The target was UPF0102 protein LX64_01797.

Target sequence: MALSGEIGKKGEQIARDYFLQHSHFHILHQNWRHARQEIDFIVQSQGTIIFIEVKTRSSDQFGYPEAAVDPRKQAHLQSAATAYLEKMDASPEAIRFDVIAIVLHTNESFELQHFVDAF

Starting minibinder sequence: MSKKLEAIIELAKKELGEEYAEEAESMAKFVYQVLLEGLETDDEEEIERDAKYYAEMVKKYLERRKQ

Predicted starting complex, target first:
Amino acid sequence: MALSGEIGKKGEQIARDYFLQHSHFHILHQNWRHARQEIDFIVQSQGTIIFIEVKTRSSDQFGYPEAAVDPRKQAHLQSAATAYLEKMDASPEAIRFDVIAIVLHTNESFELQHFVDAF
Amino acid sequence: MSKKLEAIIELAKKELGEEYAEEAESMAKFVYQVLLEGLETDDEEEIERDAKYYAEMVKKYLERRKQ
Repeated sequence: MALSGEIGKKGEQIARDYFLQHSHFHILHQNWRHARQEIDFIVQSQGTIIFIEVKTRSSDQFGYPEAAVDPRKQAHLQSAATAYLEKMDASPEAIRFDVIAIVLHTNESFELQHFVDAF
Repeated sequence: MSKKLEAIIELAKKELGEEYAEEAESMAKFVYQVLLEGLETDDEEEIERDAKYYAEMVKKYLERRKQ
């Protein structure tokens, strides 16, 4: 339990650093929660608001069965995005849903891939 | 090898062409390992549906890097 929570927290730190390193992204919220809805990151790039799901796996867990997250089956992210836009009274020119996929290696290194428009 | 992974690789290679075949296979494996591993099935419709979806994800990723 503590290990899985630490893996997720580390993944979110890596994702935060990724967005800060790319000046055209502006983080609007991290870990946005409203009612039972959660969004890992909400960022803005020009007129587009981008809703981000961060998925983190440890490389020593490859090949083991566990609850996998299929971005297409996370329809709740779309519902949460609607709630966010309503609560913030936001009217962006476009919205987009991205995935940040991260593999943590045992040597403290990591791999990060940013999948734009993943939903 | 998973049937889904094989299908993702084949579709991604087909759409990106031989020039990018190695990158397509490598990225398909990454996507499978992080996003799909553990979701095995013999349902051919699910396999085809997921393969089209994730091969498109790989294609869009690699096409963006060309620019």

All structures and outcomes described here were predicted by a structural model and, though plausible, were not verified by experiment.

## Trial 1

The binder received M27E, Q33D and E37K. M27 had rested against target Q113 and F115, while Q33 and E37 had grazed target R57. The variant was expected to be a weaker binder than the starting design. It could not be placed reliably on the target, possibly because glutamate brought a charge against the F115 ring.

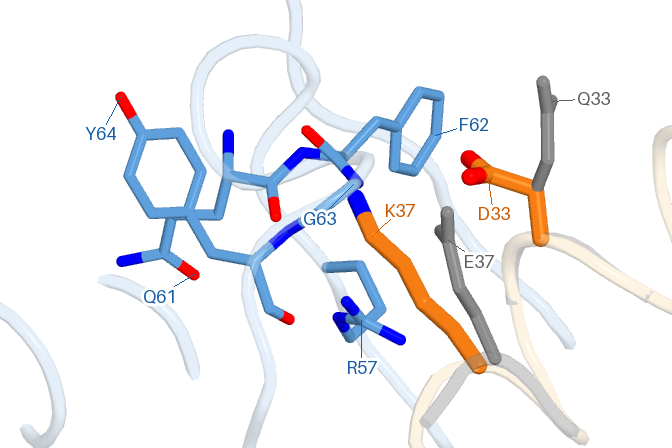
E37K and Q33D overlaid on the earlier pose near target R57 and F62, with old side chains gray, new ones orange and target residues blue. Dashes in these pictures mark polar contacts in a single prediction; the text goes by what most predictions agree on, which may be fewer bonds.

## Trial 2

F30R, L39V and R64K came next. Binder F30 had covered target A101, V103, E111, Q113 and F115; L39 had touched target A68, and R64 target V116. A weaker binder was expected, with no dependable binding position. Arginine may have suited F30's largely nonpolar patch poorly.

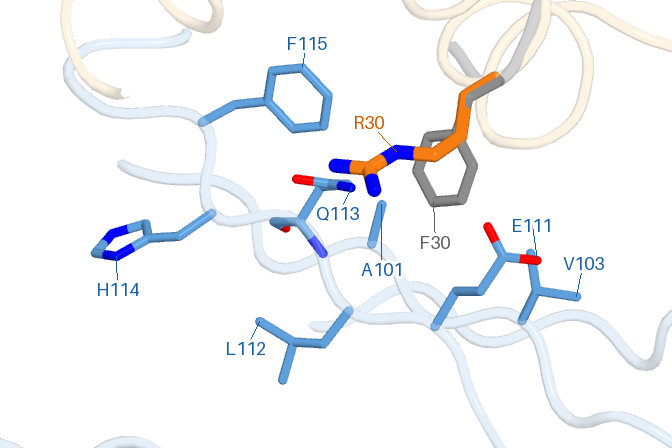
F30R overlaid on the earlier pose near target A101, V103 and F115.

## Trial 3

F30Y altered the same binder ring, while E37Q and R64Q removed charges near target R57 and V116, respectively. This design was expected to bind more weakly than the start. Its placement was uncertain, so contacts offered no explanation.

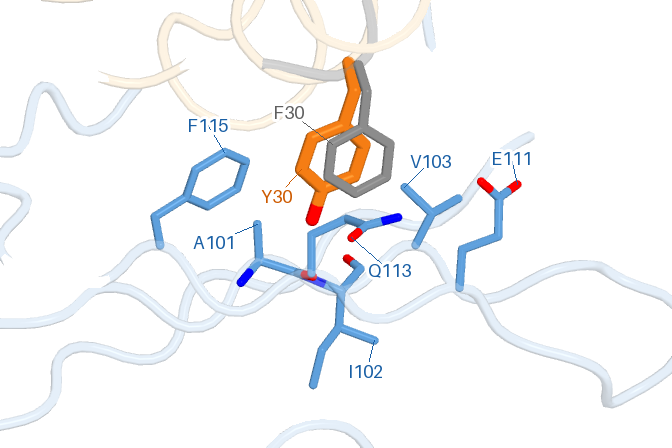
F30Y overlaid on the earlier pose beside target V103, E111 and Q113.

## Trial 4

R49Y and D50Q replaced two binder residues facing target R72: one shared its positive charge, and the other formed a salt bridge with it. The expected result was a weaker binder. No clear pose emerged, but losing the bridge plausibly outweighed any relief from repulsion.

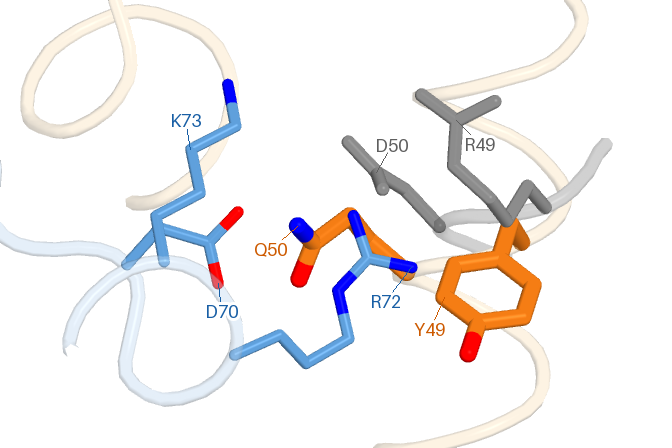
D50Q and R49Y overlaid on the earlier pose near target R72.

## Trial 5

F30L was combined with V34K and L36G. Binder F30 and V34 had both touched target A101, and V34 also target K55; L36 had no lasting contact. Weaker binding was expected, and the pose was unresolved. Lysine might have repelled K55, and glycine might have loosened the binder's second helix.

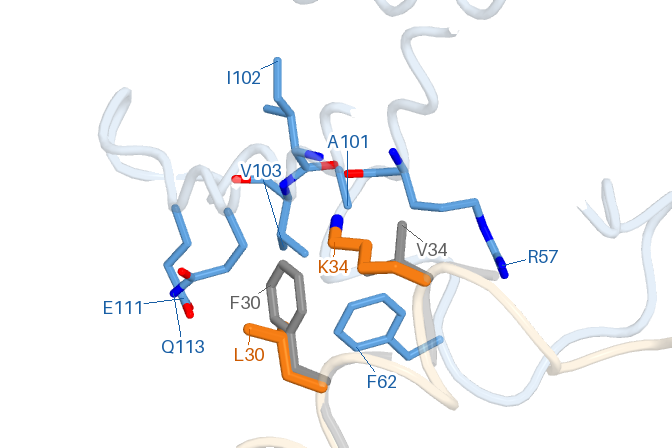
V34K and F30L overlaid on the earlier pose near target R57, A101 and V103.

## Trial 6

F30I, E37P and R49E changed the binder's ring on the target strands, its loop near target R57 and its charge near target R72. The variant was expected to be a weaker binder. With no reliable pose and three simultaneous replacements, the cause remained open.

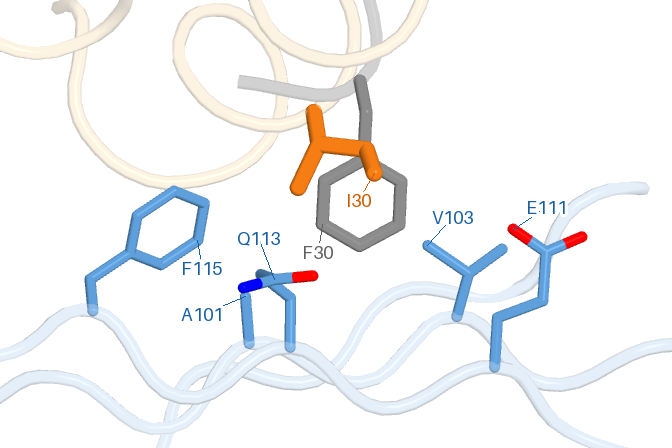
F30I with target A101, V103 and F115.

## Trial 7

F30Q and L39V accompanied Y53W, which replaced a binder tyrosine hydrogen-bonded to the backbone of target A118. Binding was expected to be weaker, and no trustworthy pose resulted. Every F30 replacement had now appeared in a losing variant, suggesting that phenylalanine mattered, although none was tested alone.

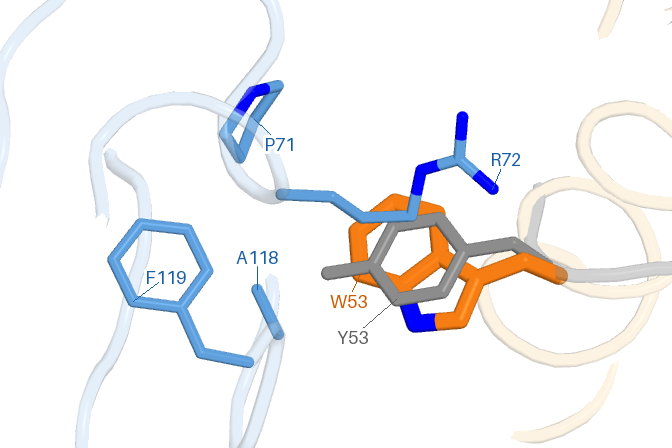
Y53W overlaid on the earlier pose near target P71, A118 and F119.

## Trial 8

The replacements were M27Y, E37Q and Y61A. Binder M27 and Y61 had both lain against target Q113 and F115, with Y61 hydrogen-bonding to Q113. A weaker binder was expected, leaving the start as the best design so far. The pose was uncertain; tyrosine may have crowded position 27, or alanine left a gap at 61.

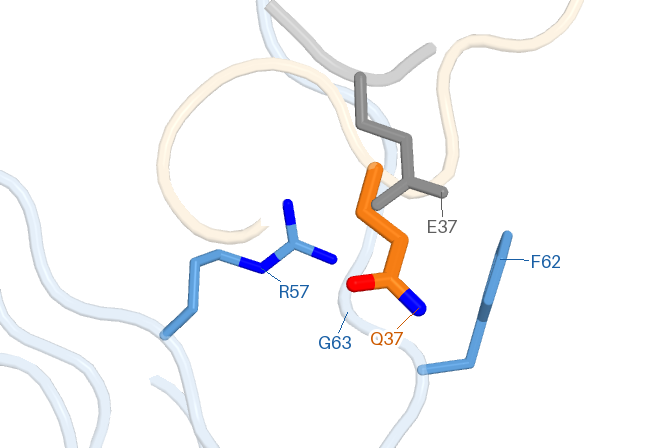
E37Q with target R57, F62 and G63.

## Trial 9

Q33R, Y53F and Y61N were made together. Binder Q33 had brushed target R57, while Y53 and Y61 had hydrogen-bonded to target A118 and Q113, respectively. This variant was expected to be a far stronger binder, and all three replacements were carried forward.

Binder R33 made hydrogen bonds involving backbone atoms with target R57 and S59, and lay against S59 and V103. F53 settled against target V69 and F119, nonpolar partners suited to a ring without a hydroxyl. N61 touched target F115 and bonded to the H114 backbone, while binder R65 gained a hydrogen bond to target Q113. Both packing and polar contacts probably helped, but no replacement could be credited alone.

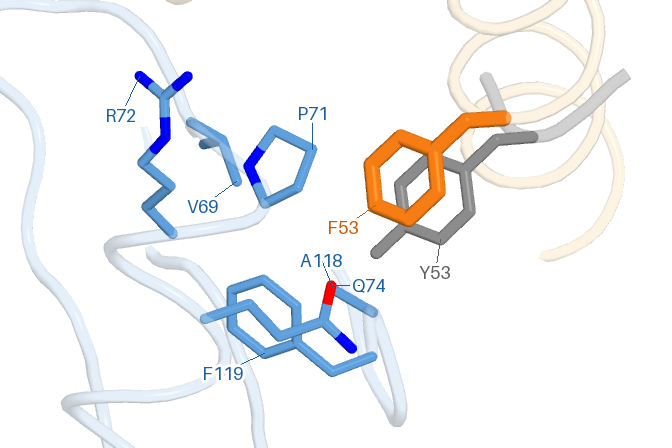
Y53F with target V69, P71 and F119.

## Trial 10

M27L, V34K and L35Y altered the binder's second helix. M27 had contacted target Q113 and F115; V34 target K55, R57 and A101; and L35 target K55 and V69. Against the best design so far, a far weaker binder was expected. No dependable pose formed, perhaps because lysine faced two positive residues or tyrosine lacked room.

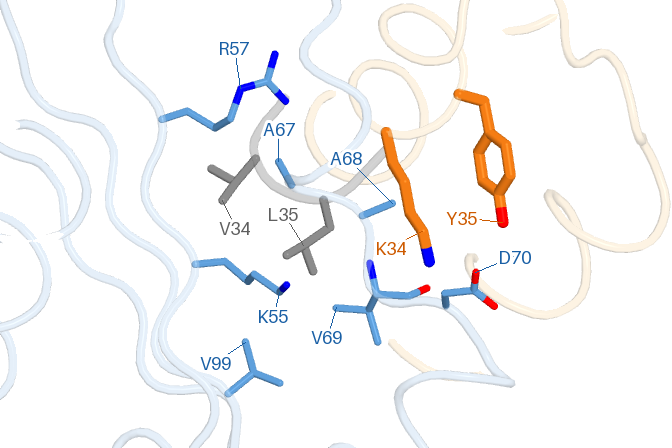
V34K and L35Y overlaid on the earlier pose near target K55, R57 and V69.

## Trial 11

L36V was paired with Y54F. Binder L36 had lacked a steady partner, whereas Y54 had touched target V69 and hydrogen-bonded to its backbone. The pair was expected to give a stronger binder and was kept.

F54 packed against target V69 and P71, V36 grazed target A68, and binder L35 gained contacts with target V99, A101 and F115. Closer nonpolar packing may have more than repaid the lost hydrogen bond, though the two replacements were not separated.

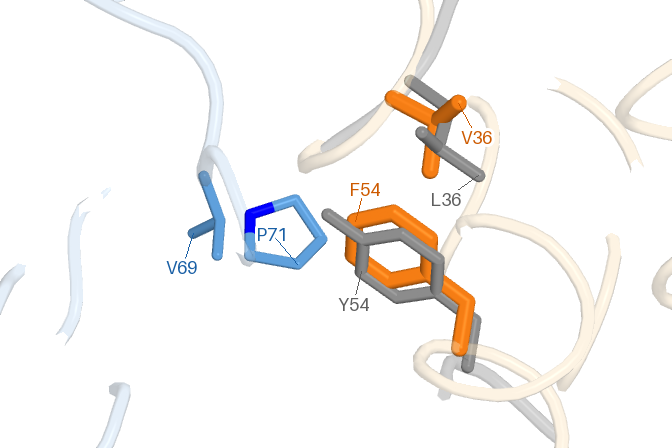
Y54F and L36V with target V69 and P71.

## Trial 12

E6K, R65L and K66R lay near the binder's ends. Of the old residues, only R65 had steadily engaged the target, through its hydrogen bond to Q113. Expected binding was about the same, and the replacements were not kept. L65 only skimmed Q113, but binder N61 moved its hydrogen bond from target H114 to Q113, possibly compensating.

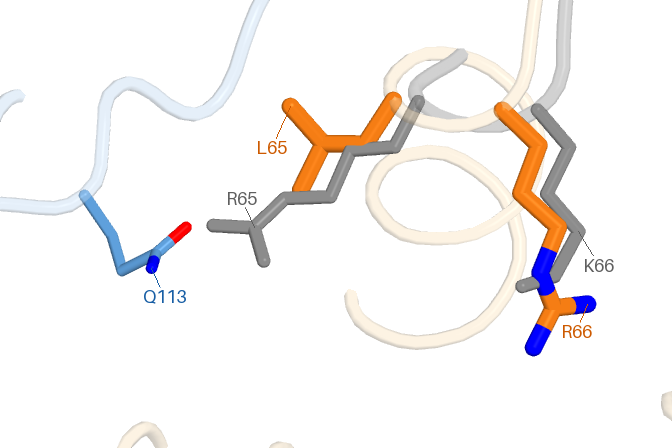
R65L and K66R with target Q113.

## Trial 13

This trial introduced V34S, L35I and R65M. Binder V34 and L35 had shared target K55 and A101, with L35 also joined backbone to backbone with target V69; R65 had bonded to target Q113. The design was expected to be a much weaker binder and had no reliable placement. Small, polar serine and β-branched isoleucine may have disrupted a close nonpolar fit.

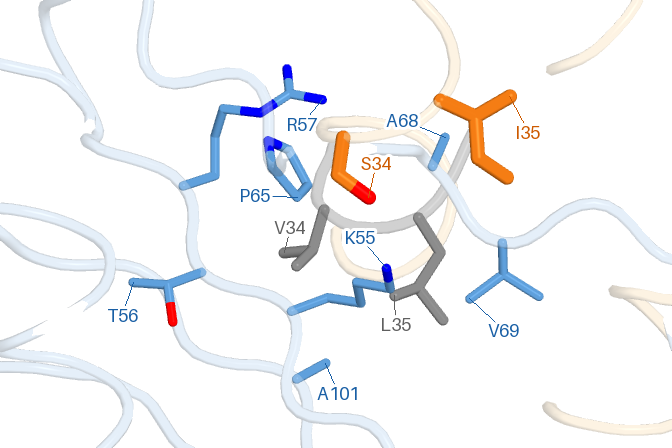
L35I and V34S overlaid on the earlier pose near target K55, V69 and A101.

## Trial 14

V31E, L35A and E37W followed. Binder V31 and L35 had both reached target F115, and E37 had formed a salt bridge with target R57. Far weaker binding was expected. The pose was unresolved, but burying a charge, shortening the leucine and losing the bridge were all plausible costs.

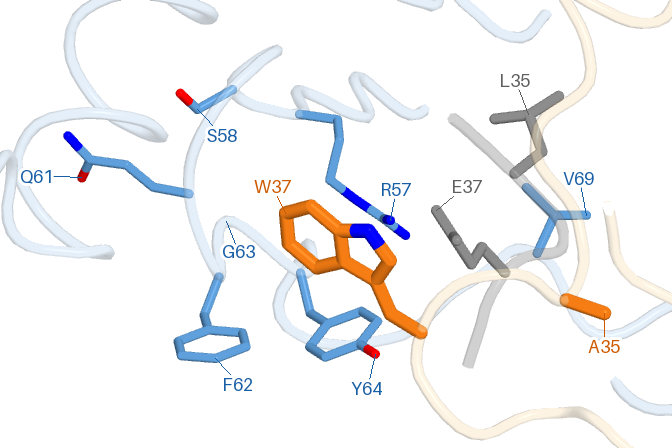
L35A and E37W overlaid on the earlier pose near target R57, F62 and V69.

## Trial 15

V34Y enlarged the binder residue against target K55, R57 and A101, while K60Y and R65N replaced hydrogen-bond partners of target D117 and Q113. The outcome was an expected far weaker binder, without a clear pose. Together with the lysine and serine variants, this suggested that position 34 needed a compact nonpolar side chain.

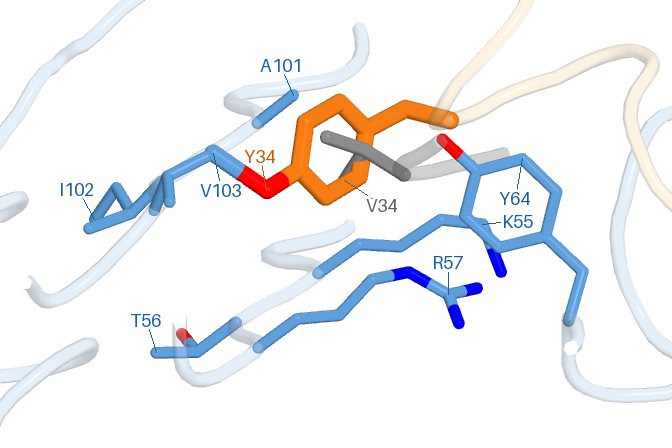
V34Y with target K55, R57 and A101.

## Trial 16

V31I, F53I and M57I placed three isoleucines in the binder. V31 and M57 had rested on target F115, and F53 on target P71 and F119. This variant was expected to bind much more weakly and could not be positioned with confidence. All three sites stayed hydrophobic, so side-chain shape probably mattered.

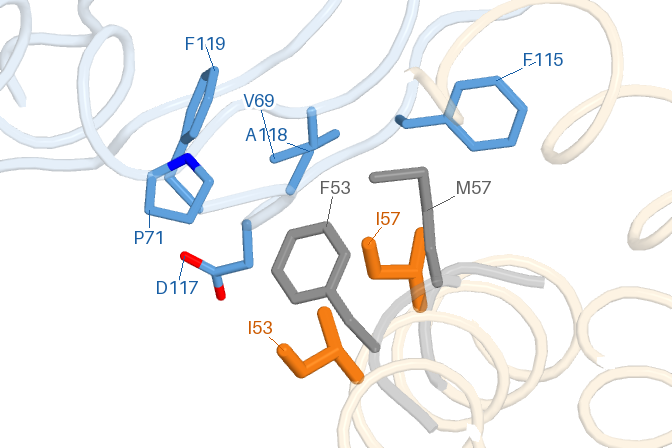
F53I and M57I with target P71, F115 and F119.

## Trial 17

R49E was combined with R65L and K66R. Binder R49 had sat near the like charge of target R72, R65 had bonded to target Q113, and K66 had no regular partner. A stronger binder was expected, and all three replacements were retained.

E49 formed a salt bridge with target R72. Binder E37 and L39 gained packing on target F62 and P65, respectively, and N61 again switched to target Q113. Because R65L and K66R had changed little alongside E6K in trial 12, turning repulsion into attraction was the likely source of the gain. R49E had also appeared in trial 6, where its companions may have masked a benefit.

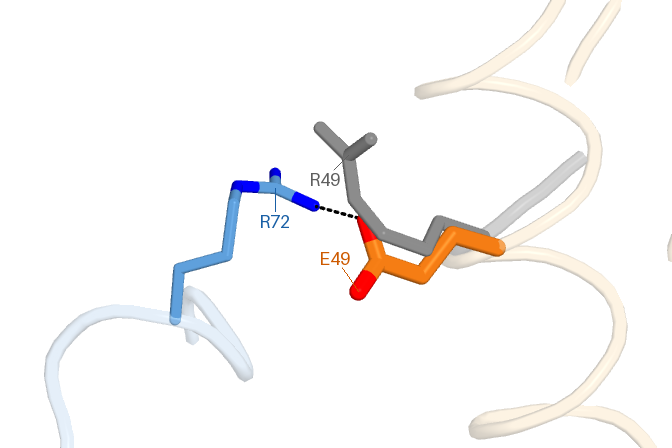
R49E with target R72.

## Trial 18

The binder received V36M, E37Y and E46Y. V36 had grazed target A68, E37 had touched target F62 and made a backbone hydrogen bond with target R57, and E46 had formed a salt bridge with target R72. The variant was expected to be a weaker binder and was set aside.

M36 still only brushed A68. Y37 lay against target R57, F62 and G63 without the hydrogen bond, and Y46 touched R72 without the bridge. Binder V34 also lost its hydrogen bond to R57. The added aromatic packing apparently did not make up for these polar contacts.

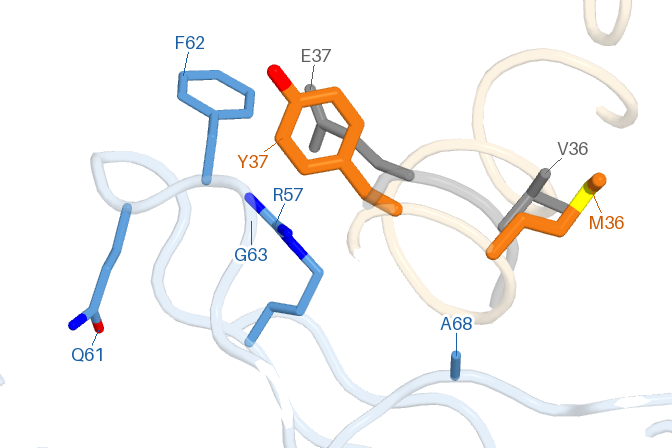
E37Y and V36M with target R57, F62, G63 and A68.

## Final design and target preferences

The best design came from trial 17 and was expected to be a far stronger binder than the start. It carried Q33R, L36V, R49E, Y53F, Y54F, Y61N, R65L and K66R.

Final sequence: MSKKLEAIIELAKKELGEEYAEEAESMAKFVYRVLVEGLETDDEEEIEEDAKFFAEMVKKNLERLRQ

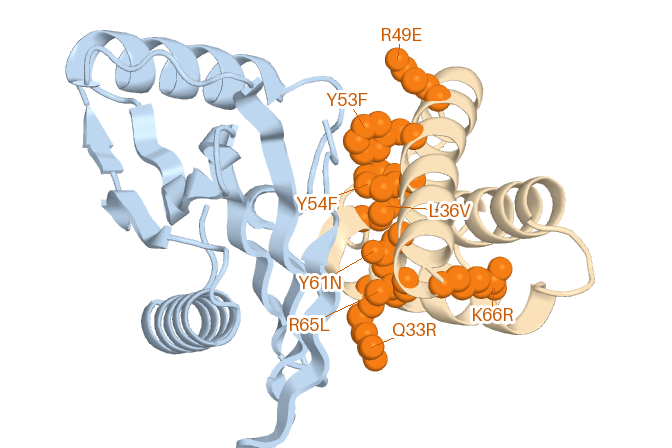
The final complex, with the target pale blue, the binder pale orange and side chains that differ from the start as orange spheres.

The predictions favored a closely fitted nonpolar core. Binder M27, F30, V31, V34, L35 and M57 covered the target strands around A101 and F115, while phenylalanines at binder positions 53 and 54 met target V69, P71 and F119.

Around this core, they favored acidic binder residues at 46, 49 and 50 facing target R72. Hydrogen bonds completed the rim: binder R33 and E37 to target R57, K60 to target D117, N61 to target Q113, and R64 to target H114.

They disfavored variants that charged, shrank, enlarged or reshaped the residues covering the strands, or that removed a salt bridge to target R72. Because replacements were always made in groups, these preferences for individual positions remained inferences.